The target was the MepB protein of Leptospira, possibly a single domain of it, with the sequence MLKNGMNNIISLPESLSKVNLLFSKNCNIEIKSYQLERESLDYNAALFNLDKKQAIFRLAKITPKKIGFFVTLWKRNKRGITVPFDKNDDIDLIIIEVRKLNRIGHFVFSKSLLIEKGIITSKNEGKRGFRIYPPWESPSSKQAIVSQNWQSLYFFEHGKMDIDDSVRLKNFLF

The starting design was a 73-residue minibinder with the sequence MARRRRKMTPEERKRVLELSAKLYDKGEDEIINKLINLAANGLIQDKEYFEAFAEKYGEKSGLKESDFEEVLR

Structure prediction before any mutation:
Amino acid sequence: MLKNGMNNIISLPESLSKVNLLFSKNCNIEIKSYQLERESLDYNAALFNLDKKQAIFRLAKITPKKIGFFVTLWKRNKRGITVPFDKNDDIDLIIIEVRKLNRIGHFVFSKSLLIEKGIITSKNEGKRGFRIYPPWESPSSKQAIVSQNWQSLYFFEHGKMDIDDSVRLKNFLF
Amino acid sequence: MARRRRKMTPEERKRVLELSAKLYDKGEDEIINKLINLAANGLIQDKEYFEAFAEKYGEKSGLKESDFEEVLR
Repeated sequence: MLKNGMNNIISLPESLSKVNLLFSKNCNIEIKSYQLERESLDYNAALFNLDKKQAIFRLAKITPKKIGFFVTLWKRNKRGITVPFDKNDDIDLIIIEVRKLNRIGHFVFSKSLLIEKGIITSKNEGKRGFRIYPPWESPSSKQAIVSQNWQSLYFFEHGKMDIDDSVRLKNFLF
Repeated sequence: MARRRRKMTPEERKRVLELSAKLYDKGEDEIINKLINLAANGLIQDKEYFEAFAEKYGEKSGLKESDFEEVLR
């Protein structure tokens, strides 16, 4: 059964091709249904399913004058007001793609992790955007290094995954 | 309310994200939340509205008003 907004599998938008390869090559899971989000500050923003998991997809943007990337992560509530995602939202994963020159990678975060980090609302209001640092960045501030350290545990670089990375990715899904 | 719904250009979006990163490095999550809300509702392009925003939050953030004004270029 196709979800609302789904195109057929063979016409998966190019913006989702690399994240689809990540899961098809390493987990034998294809993106079979998706919905593009039209009003996001990231035109590549999407919702999709990975088997029984629901994923939020974002493309982070390079910040030219500062090392690292910035990503927005928000929705509209019933009143049309922008809010962070919430622990009660029907999402399991938050997947963020980063690209710099020839390097492409994905962070695969769980909802519970981002609650712990204060990004997804639980007892305290979350954030509508945050900094993200793939391992190929060399930030010098303590706050950026701390962020990079925990984020790197959930990072997978296109074209550089070994069997341990594949097992690690599967463990996030299963 | 659907006013201010036009899409930002890639350049406008880049400037919003650059300001957001500067604010994030200053720990100004509340100002970022307001900036993202302005952008999502198309109010960034309302010069009068954004200049009031920049005046209100410029000094509080530890950034210069010119950092905010760059978004309007």

The site on the target combined strand residues, including Phe70, Arg76, Thr82 and Arg131, with loop residues such as Leu41, Tyr43, Pro64, Trp74 and Arg128. It thus offered both hydrophobic surface and basic side chains, which the binder met with its N-terminal loop and first two helices. All structures and outcomes described here were computed from models of the complex rather than measured.

The first mutant, p.Asn33Tyr, replaced a binder helix 2 residue that packed against target Arg128 and hydrogen-bonded to it, backbone included. It was predicted to bind worse than the starting design. No reliable binding mode emerged, perhaps because the aromatic ring could not reproduce the close polar fit of the small amide.

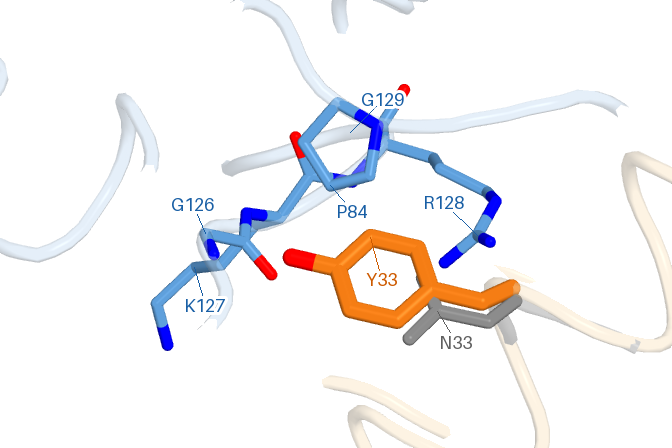
The p.Asn33Tyr mutation near target Lys127 and Arg128, with the old side chain in gray, the new one in orange and target residues in blue. The close-ups each come from a single predicted structure, whose polar contacts are dashed; the description keeps to bonds found in a majority of the models.

In p.Lys14Gln/p.Ile32Leu, the original helix 1 lysine had rested on target Pro64, while the helix 2 isoleucine only grazed Phe70. Predicted affinity was much higher, and this mutant became the running best. Gln14 hydrogen-bonded to the backbone of target Ile62, whereas Leu32 remained peripheral. Binder Val16 gained contact with Leu41 and binder Tyr24 with Gly129, although a few contacts elsewhere were lost. The new hydrogen bond and the removal of a positive charge near target Lys61 were plausible causes, but neither mutation was tested alone.

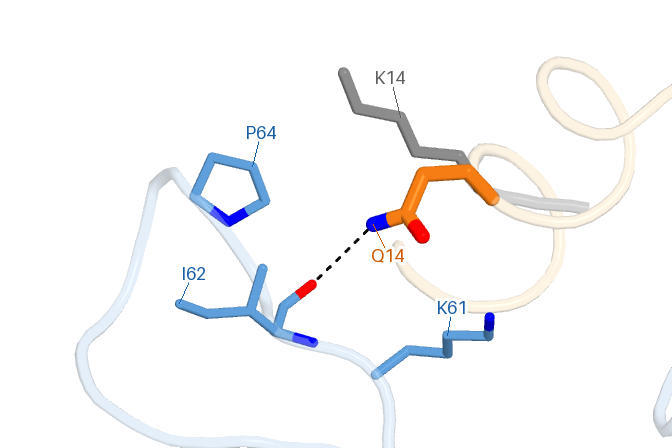
The p.Lys14Gln mutation beside target Lys61, Ile62 and Pro64.

The mutant p.Ala21Glu/p.Ile36Lys/p.Asn41Phe altered an alanine lying on target Phe70, an isoleucine packed against Trp74, Thr82 and Arg128, and an asparagine hydrogen-bonded to Arg76. Computed binding fell sharply relative to the running best, and the binder could not be placed with confidence. Two charges on nonpolar contacts and the loss of a polar partner for Arg76 could each have contributed.

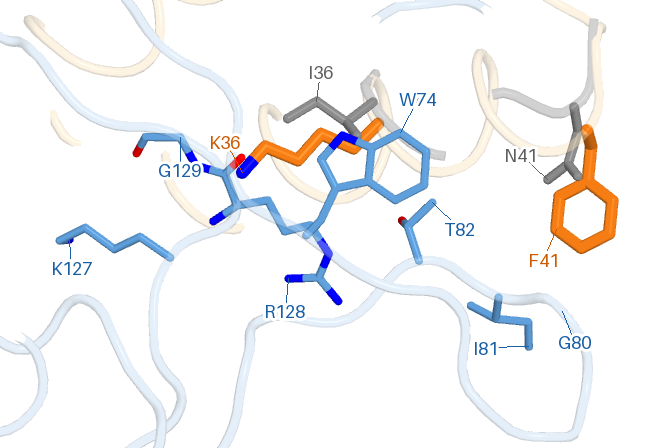
The p.Ile36Lys and p.Asn41Phe mutations with target Trp74, Thr82 and Arg128.

Two helix 1 residues changed in p.Leu17Met/p.Tyr24Phe. Leu17 had packed on target Lys61 and Phe70, and Tyr24 on Phe70, Lys127 and the stretch from Gly129 to Arg131. The modelled interaction became weaker. Yet Met17 additionally reached Leu41 and Thr72, and Phe24 kept all the tyrosine's partners. Neighbouring contacts were rearranged, with binder Val16 leaving Leu41, but the contacts did not clearly explain the decline.

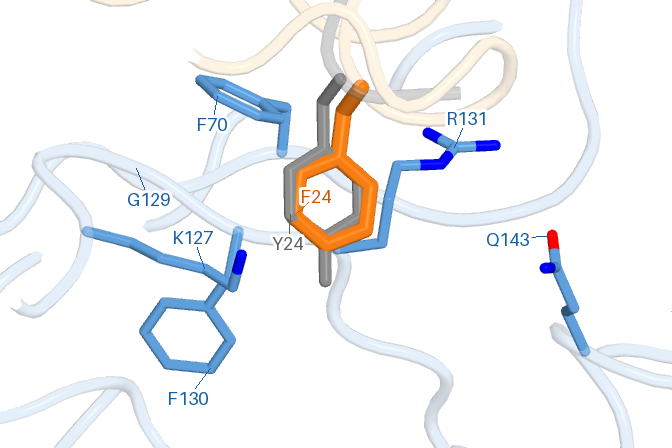
The p.Tyr24Phe mutation among target Phe70, Phe130 and Arg131.

With p.Tyr24Lys/p.Asn41Tyr, the binder gave up the same tyrosine ring on target Phe70 and Phe130, along with the amide that bonded to Arg76. This mutant was predicted to bind far worse and had no dependable docked position. Lysine probably suited an aromatic patch flanked by Lys127 and Arg131 poorly, though the bulkier residue at binder position 41 may have shared the blame.

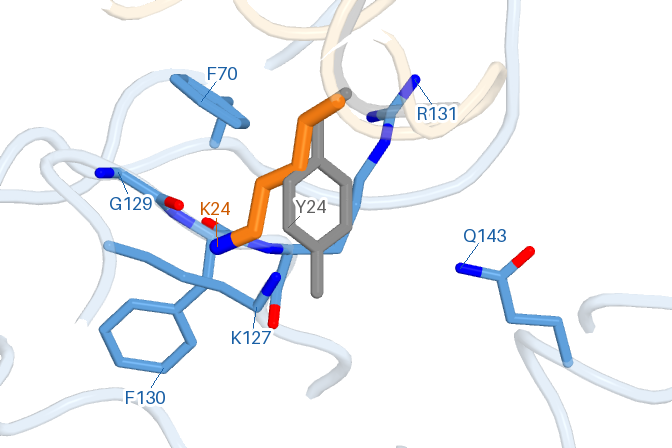
The p.Tyr24Lys mutation with target Phe70, Lys127 and Arg131.

The single mutation p.Arg13Ala shortened a helix 1 side chain that lay against target Ser40, Leu41 and Tyr43. Computed binding went up, and the mutation was carried forward. Ala13 touched only Leu41, but binder Met8 formed a backbone hydrogen bond to Tyr43 and binder Pro10 packed against that residue. Removing the long arginine apparently let this end of the binder settle onto the target loop, outweighing minor losses in helix 2.

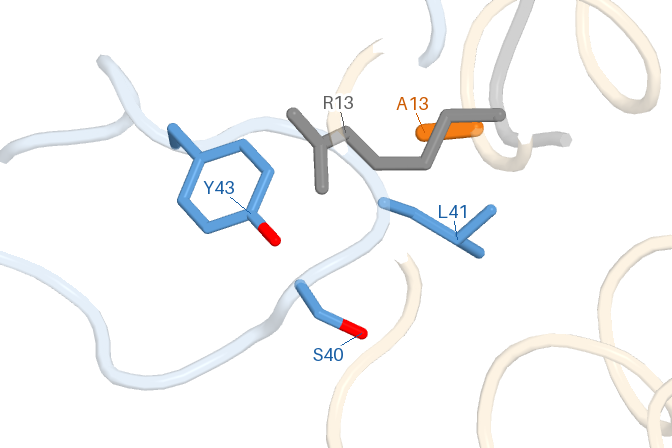
The p.Arg13Ala mutation next to target Ser40, Leu41 and Tyr43.

All three positions in p.Leu17Lys/p.Ser20Asp/p.Leu32Phe faced target Phe70: Leu17 and Ser20 packed on it, the leucine also meeting Lys61, and Leu32 brushed it. Predicted affinity was far lower, with no convincing arrangement of the complex. Burying two charges against the ring would be costly, and the larger Phe32 may have added crowding.

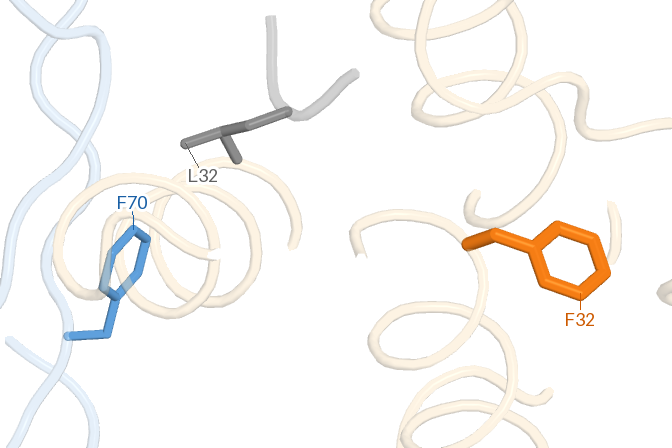
The p.Leu32Phe mutation near target Phe70.

In p.Leu17Met/p.Asp25Asn, a change to the leucine on target Lys61 and Phe70 accompanied one to a helix 1 aspartate that formed salt bridges with Lys66 and Arg131. The modelled interaction weakened greatly, leaving the binder's position uncertain. Since an earlier mutant carrying Met17 had still docked, suspicion fell on the lost negative charge, although this was not isolated.

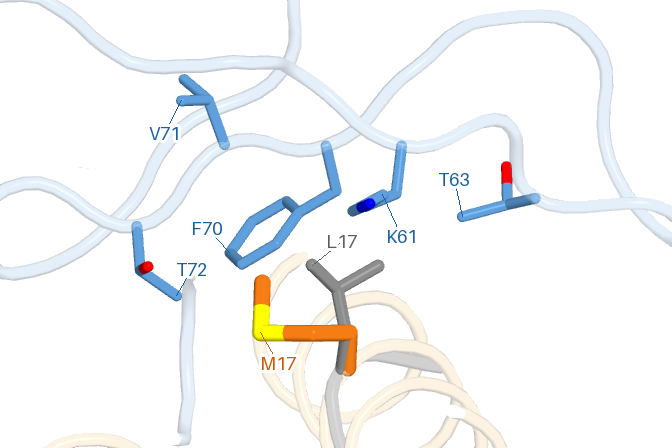
The p.Leu17Met mutation with target Lys61, Phe70 and Thr72.

The mutant p.Leu17Gln/p.Glu18His/p.Ala39Val again replaced that leucine, together with a helix 1 glutamate on target Pro64 and a helix 2 alanine on Leu41. Computed binding dropped steeply, and no trustworthy pose was found. A polar amide may have covered Phe70 poorly, and the branched valine may have been too large for the alanine's place.

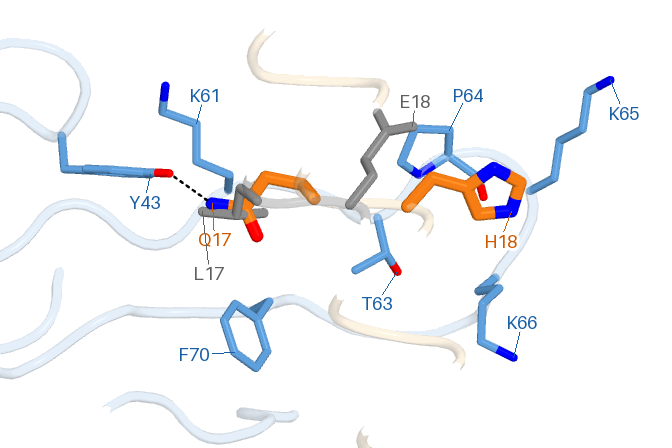
The p.Leu17Gln and p.Glu18His mutations with target Lys61, Pro64 and Phe70.

Before p.Asp25Glu/p.Leu32Ile/p.Ile36Thr, the aspartate had paired with target Lys66 and Arg131, the leucine had skimmed Phe70, and the isoleucine had sat on Trp74 and Thr82. The mutant was predicted to bind much worse and lacked a well-defined binding mode. Ile32 had been compatible with docking in the starting design, so the likelier causes were reduced hydrophobic cover of Trp74 or an acid too long for the salt bridges.

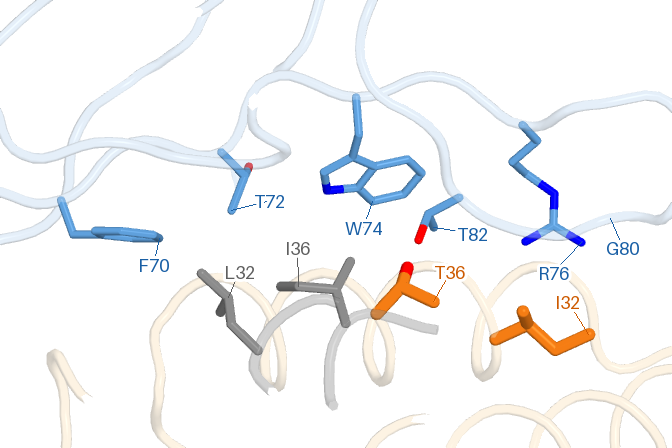
The p.Ile36Thr and p.Leu32Ile mutations with target Phe70, Trp74 and Thr82.

The combination p.Gln14Ser/p.Leu17Glu/p.Ile36Val affected the hydrogen bond to target Ile62, the packing on Lys61 and Phe70, and the packing on Trp74 and Thr82. Predicted affinity was again much lower, and the model could not settle on a placement. Serine and valine may have been too short for their partners, while glutamate would have brought charge to the Phe70 surface.

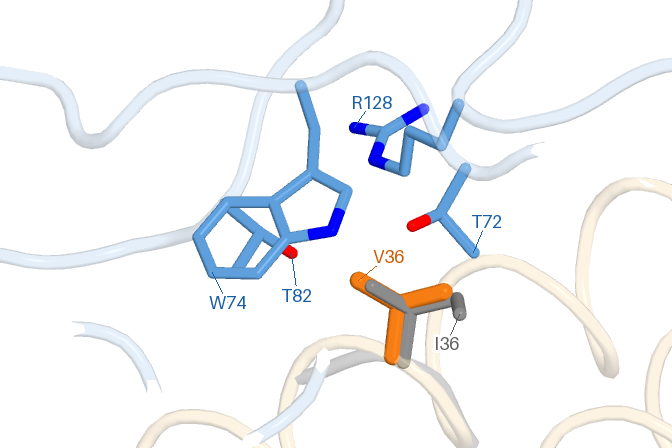
The p.Ile36Val mutation beside target Trp74 and Thr82.

On its own, p.Glu18Asn exchanged the glutamate resting on target Pro64 for a shorter, neutral residue. Computed binding was essentially unchanged, so the running best was retained. Asn18 still packed on Pro64, suggesting that this contact did not need a charge.

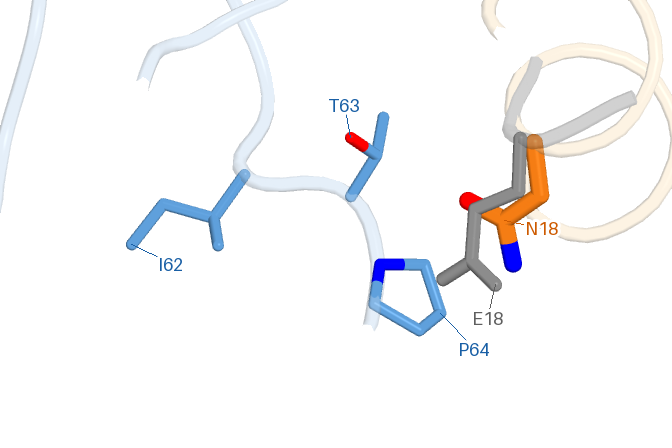
The p.Glu18Asn mutation near target Thr63 and Pro64.

That mutation recurred in p.Glu18Asn/p.Asn37Gln/p.Tyr49Glu. Besides the glutamate on Pro64, this mutant changed a helix 2 asparagine bonded to the backbone of target Thr82 and a helix 3 tyrosine with no persistent target contact. The modelled interaction became stronger, and all three mutations entered the running best. Gln37 hydrogen-bonded to the backbones of Gly80 and Thr82 and to the Thr82 side chain, and packed on Ile81 and Thr82, while binder Asn41 lost its bond to Arg76. The longer amide's reach along the strand was the likeliest explanation, though Glu49, still away from the target, might have helped indirectly.

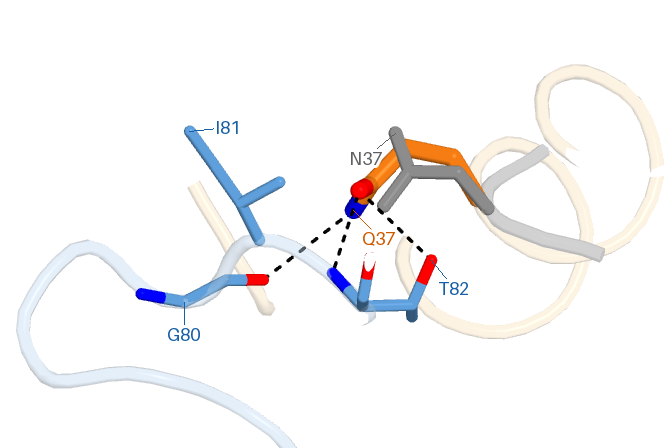
The p.Asn37Gln mutation along target Gly80, Ile81 and Thr82.

In p.Met8Tyr/p.Gln14Asn/p.Tyr24His, the loop methionine had engaged target Ser40, Leu41 and Tyr43, the glutamine had bonded to Ile62, and the tyrosine had covered Phe70 and Gly129 to Arg131. Computed binding went down markedly. The binder shifted: Tyr8 made no lasting contact, Asn14 merely packed on Pro64, and His24 retained only Phe130 and Arg131. Binder Gln37 also lost its hydrogen bonds, suggesting that disturbing several anchors had displaced helix 2 as well.

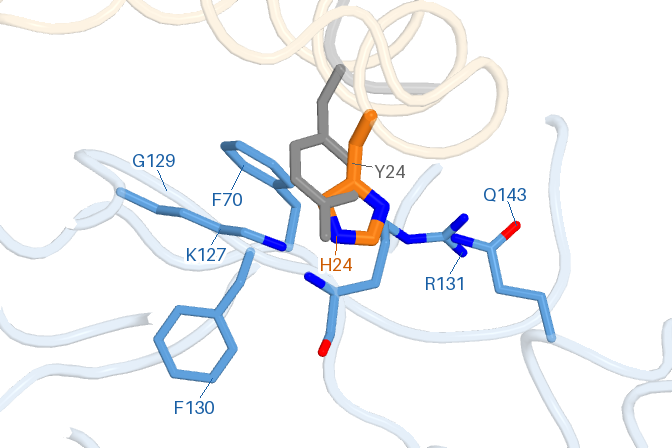
The p.Tyr24His mutation with target Phe70, Phe130 and Arg131.

The mutant p.Ala13Tyr/p.Asn33Tyr replaced an alanine in light contact with target Ser40, Leu41 and Tyr43, and the asparagine bonded to Arg128. It was predicted to bind far worse, with no credible docked structure. Tyr33 had already been unfavorable alone, and renewed bulk at position 13 may have undone the fit gained with alanine.

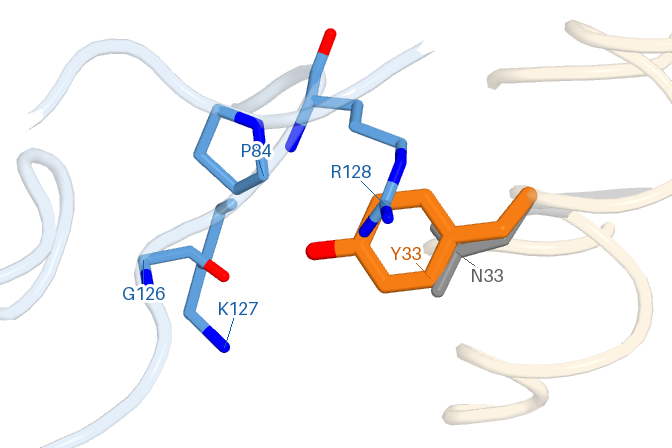
The p.Asn33Tyr mutation with target Pro84, Lys127 and Arg128.

With p.Asn33Glu, an acid took the place of the amide that packed against and hydrogen-bonded to target Arg128. Predicted affinity was far lower. Glu33 did form a salt bridge with Arg128, but binder Gln37 lost its bond to the Gly80 backbone. Taken with the tyrosine result, this suggested that the compact geometry of asparagine mattered more than complementary charge.

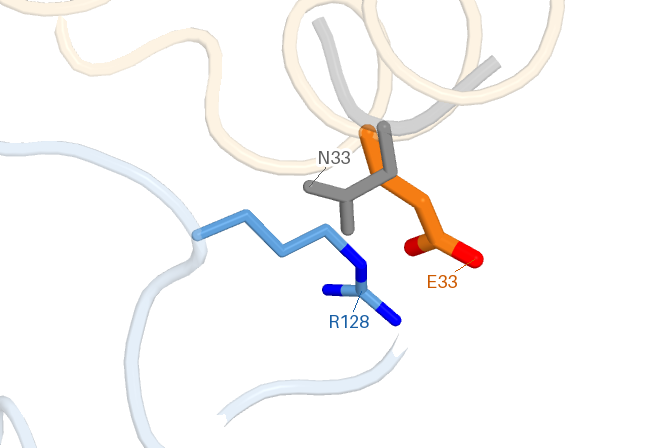
The p.Asn33Glu mutation facing target Arg128.

The best design overall was p.Arg13Ala/p.Lys14Gln/p.Glu18Asn/p.Ile32Leu/p.Asn37Gln/p.Tyr49Glu, which had a confidently modelled interface and was predicted to bind far better than the starting design. Its sequence was MARRRRKMTPEEAQRVLNLSAKLYDKGEDEILNKLIQLAANGLIQDKEEFEAFAEKYGEKSGLKESDFEEVLR

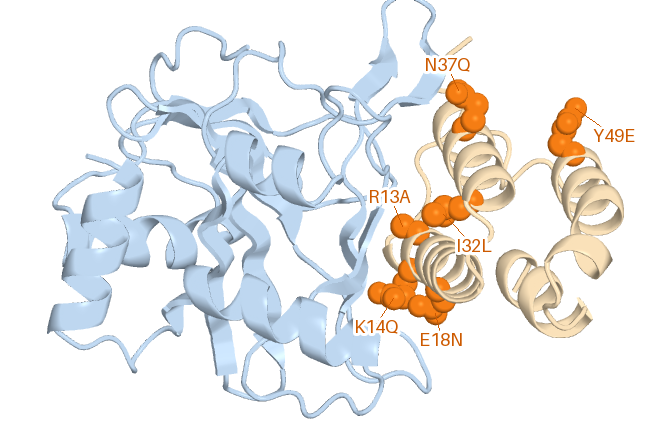
The whole final complex, with the target in pale blue, the binder in pale orange and side chains that differ from the start as orange spheres.

Against this target, the predictions favored a hydrophobic centre surrounded by well-fitted polar contacts. Binder Leu17, Ala21 and Tyr24 covered target Phe70, with the tyrosine extending to Phe130 and Arg131, and binder Ile36 covered Trp74. Around them, the preferred binder residues were glutamine at 14 and 37, long enough to reach the target backbone at Ile62 and at Gly80 and Thr82, asparagine at 33 for Arg128, and aspartate at 25 for Arg131. A small residue at 13 appeared to let binder Met8 and Pro10 lie against the target loop bearing Tyr43, while position 18 accepted either glutamate or asparagine.

The predictions disfavored charged or polar replacements on the Phe70 and Trp74 surfaces, shorter side chains at 14 and 36, and bulk at 13, although most of this evidence came from combined mutations. Single mutations argued directly against tyrosine or glutamate at 33, where even a new salt bridge accompanied weaker computed binding.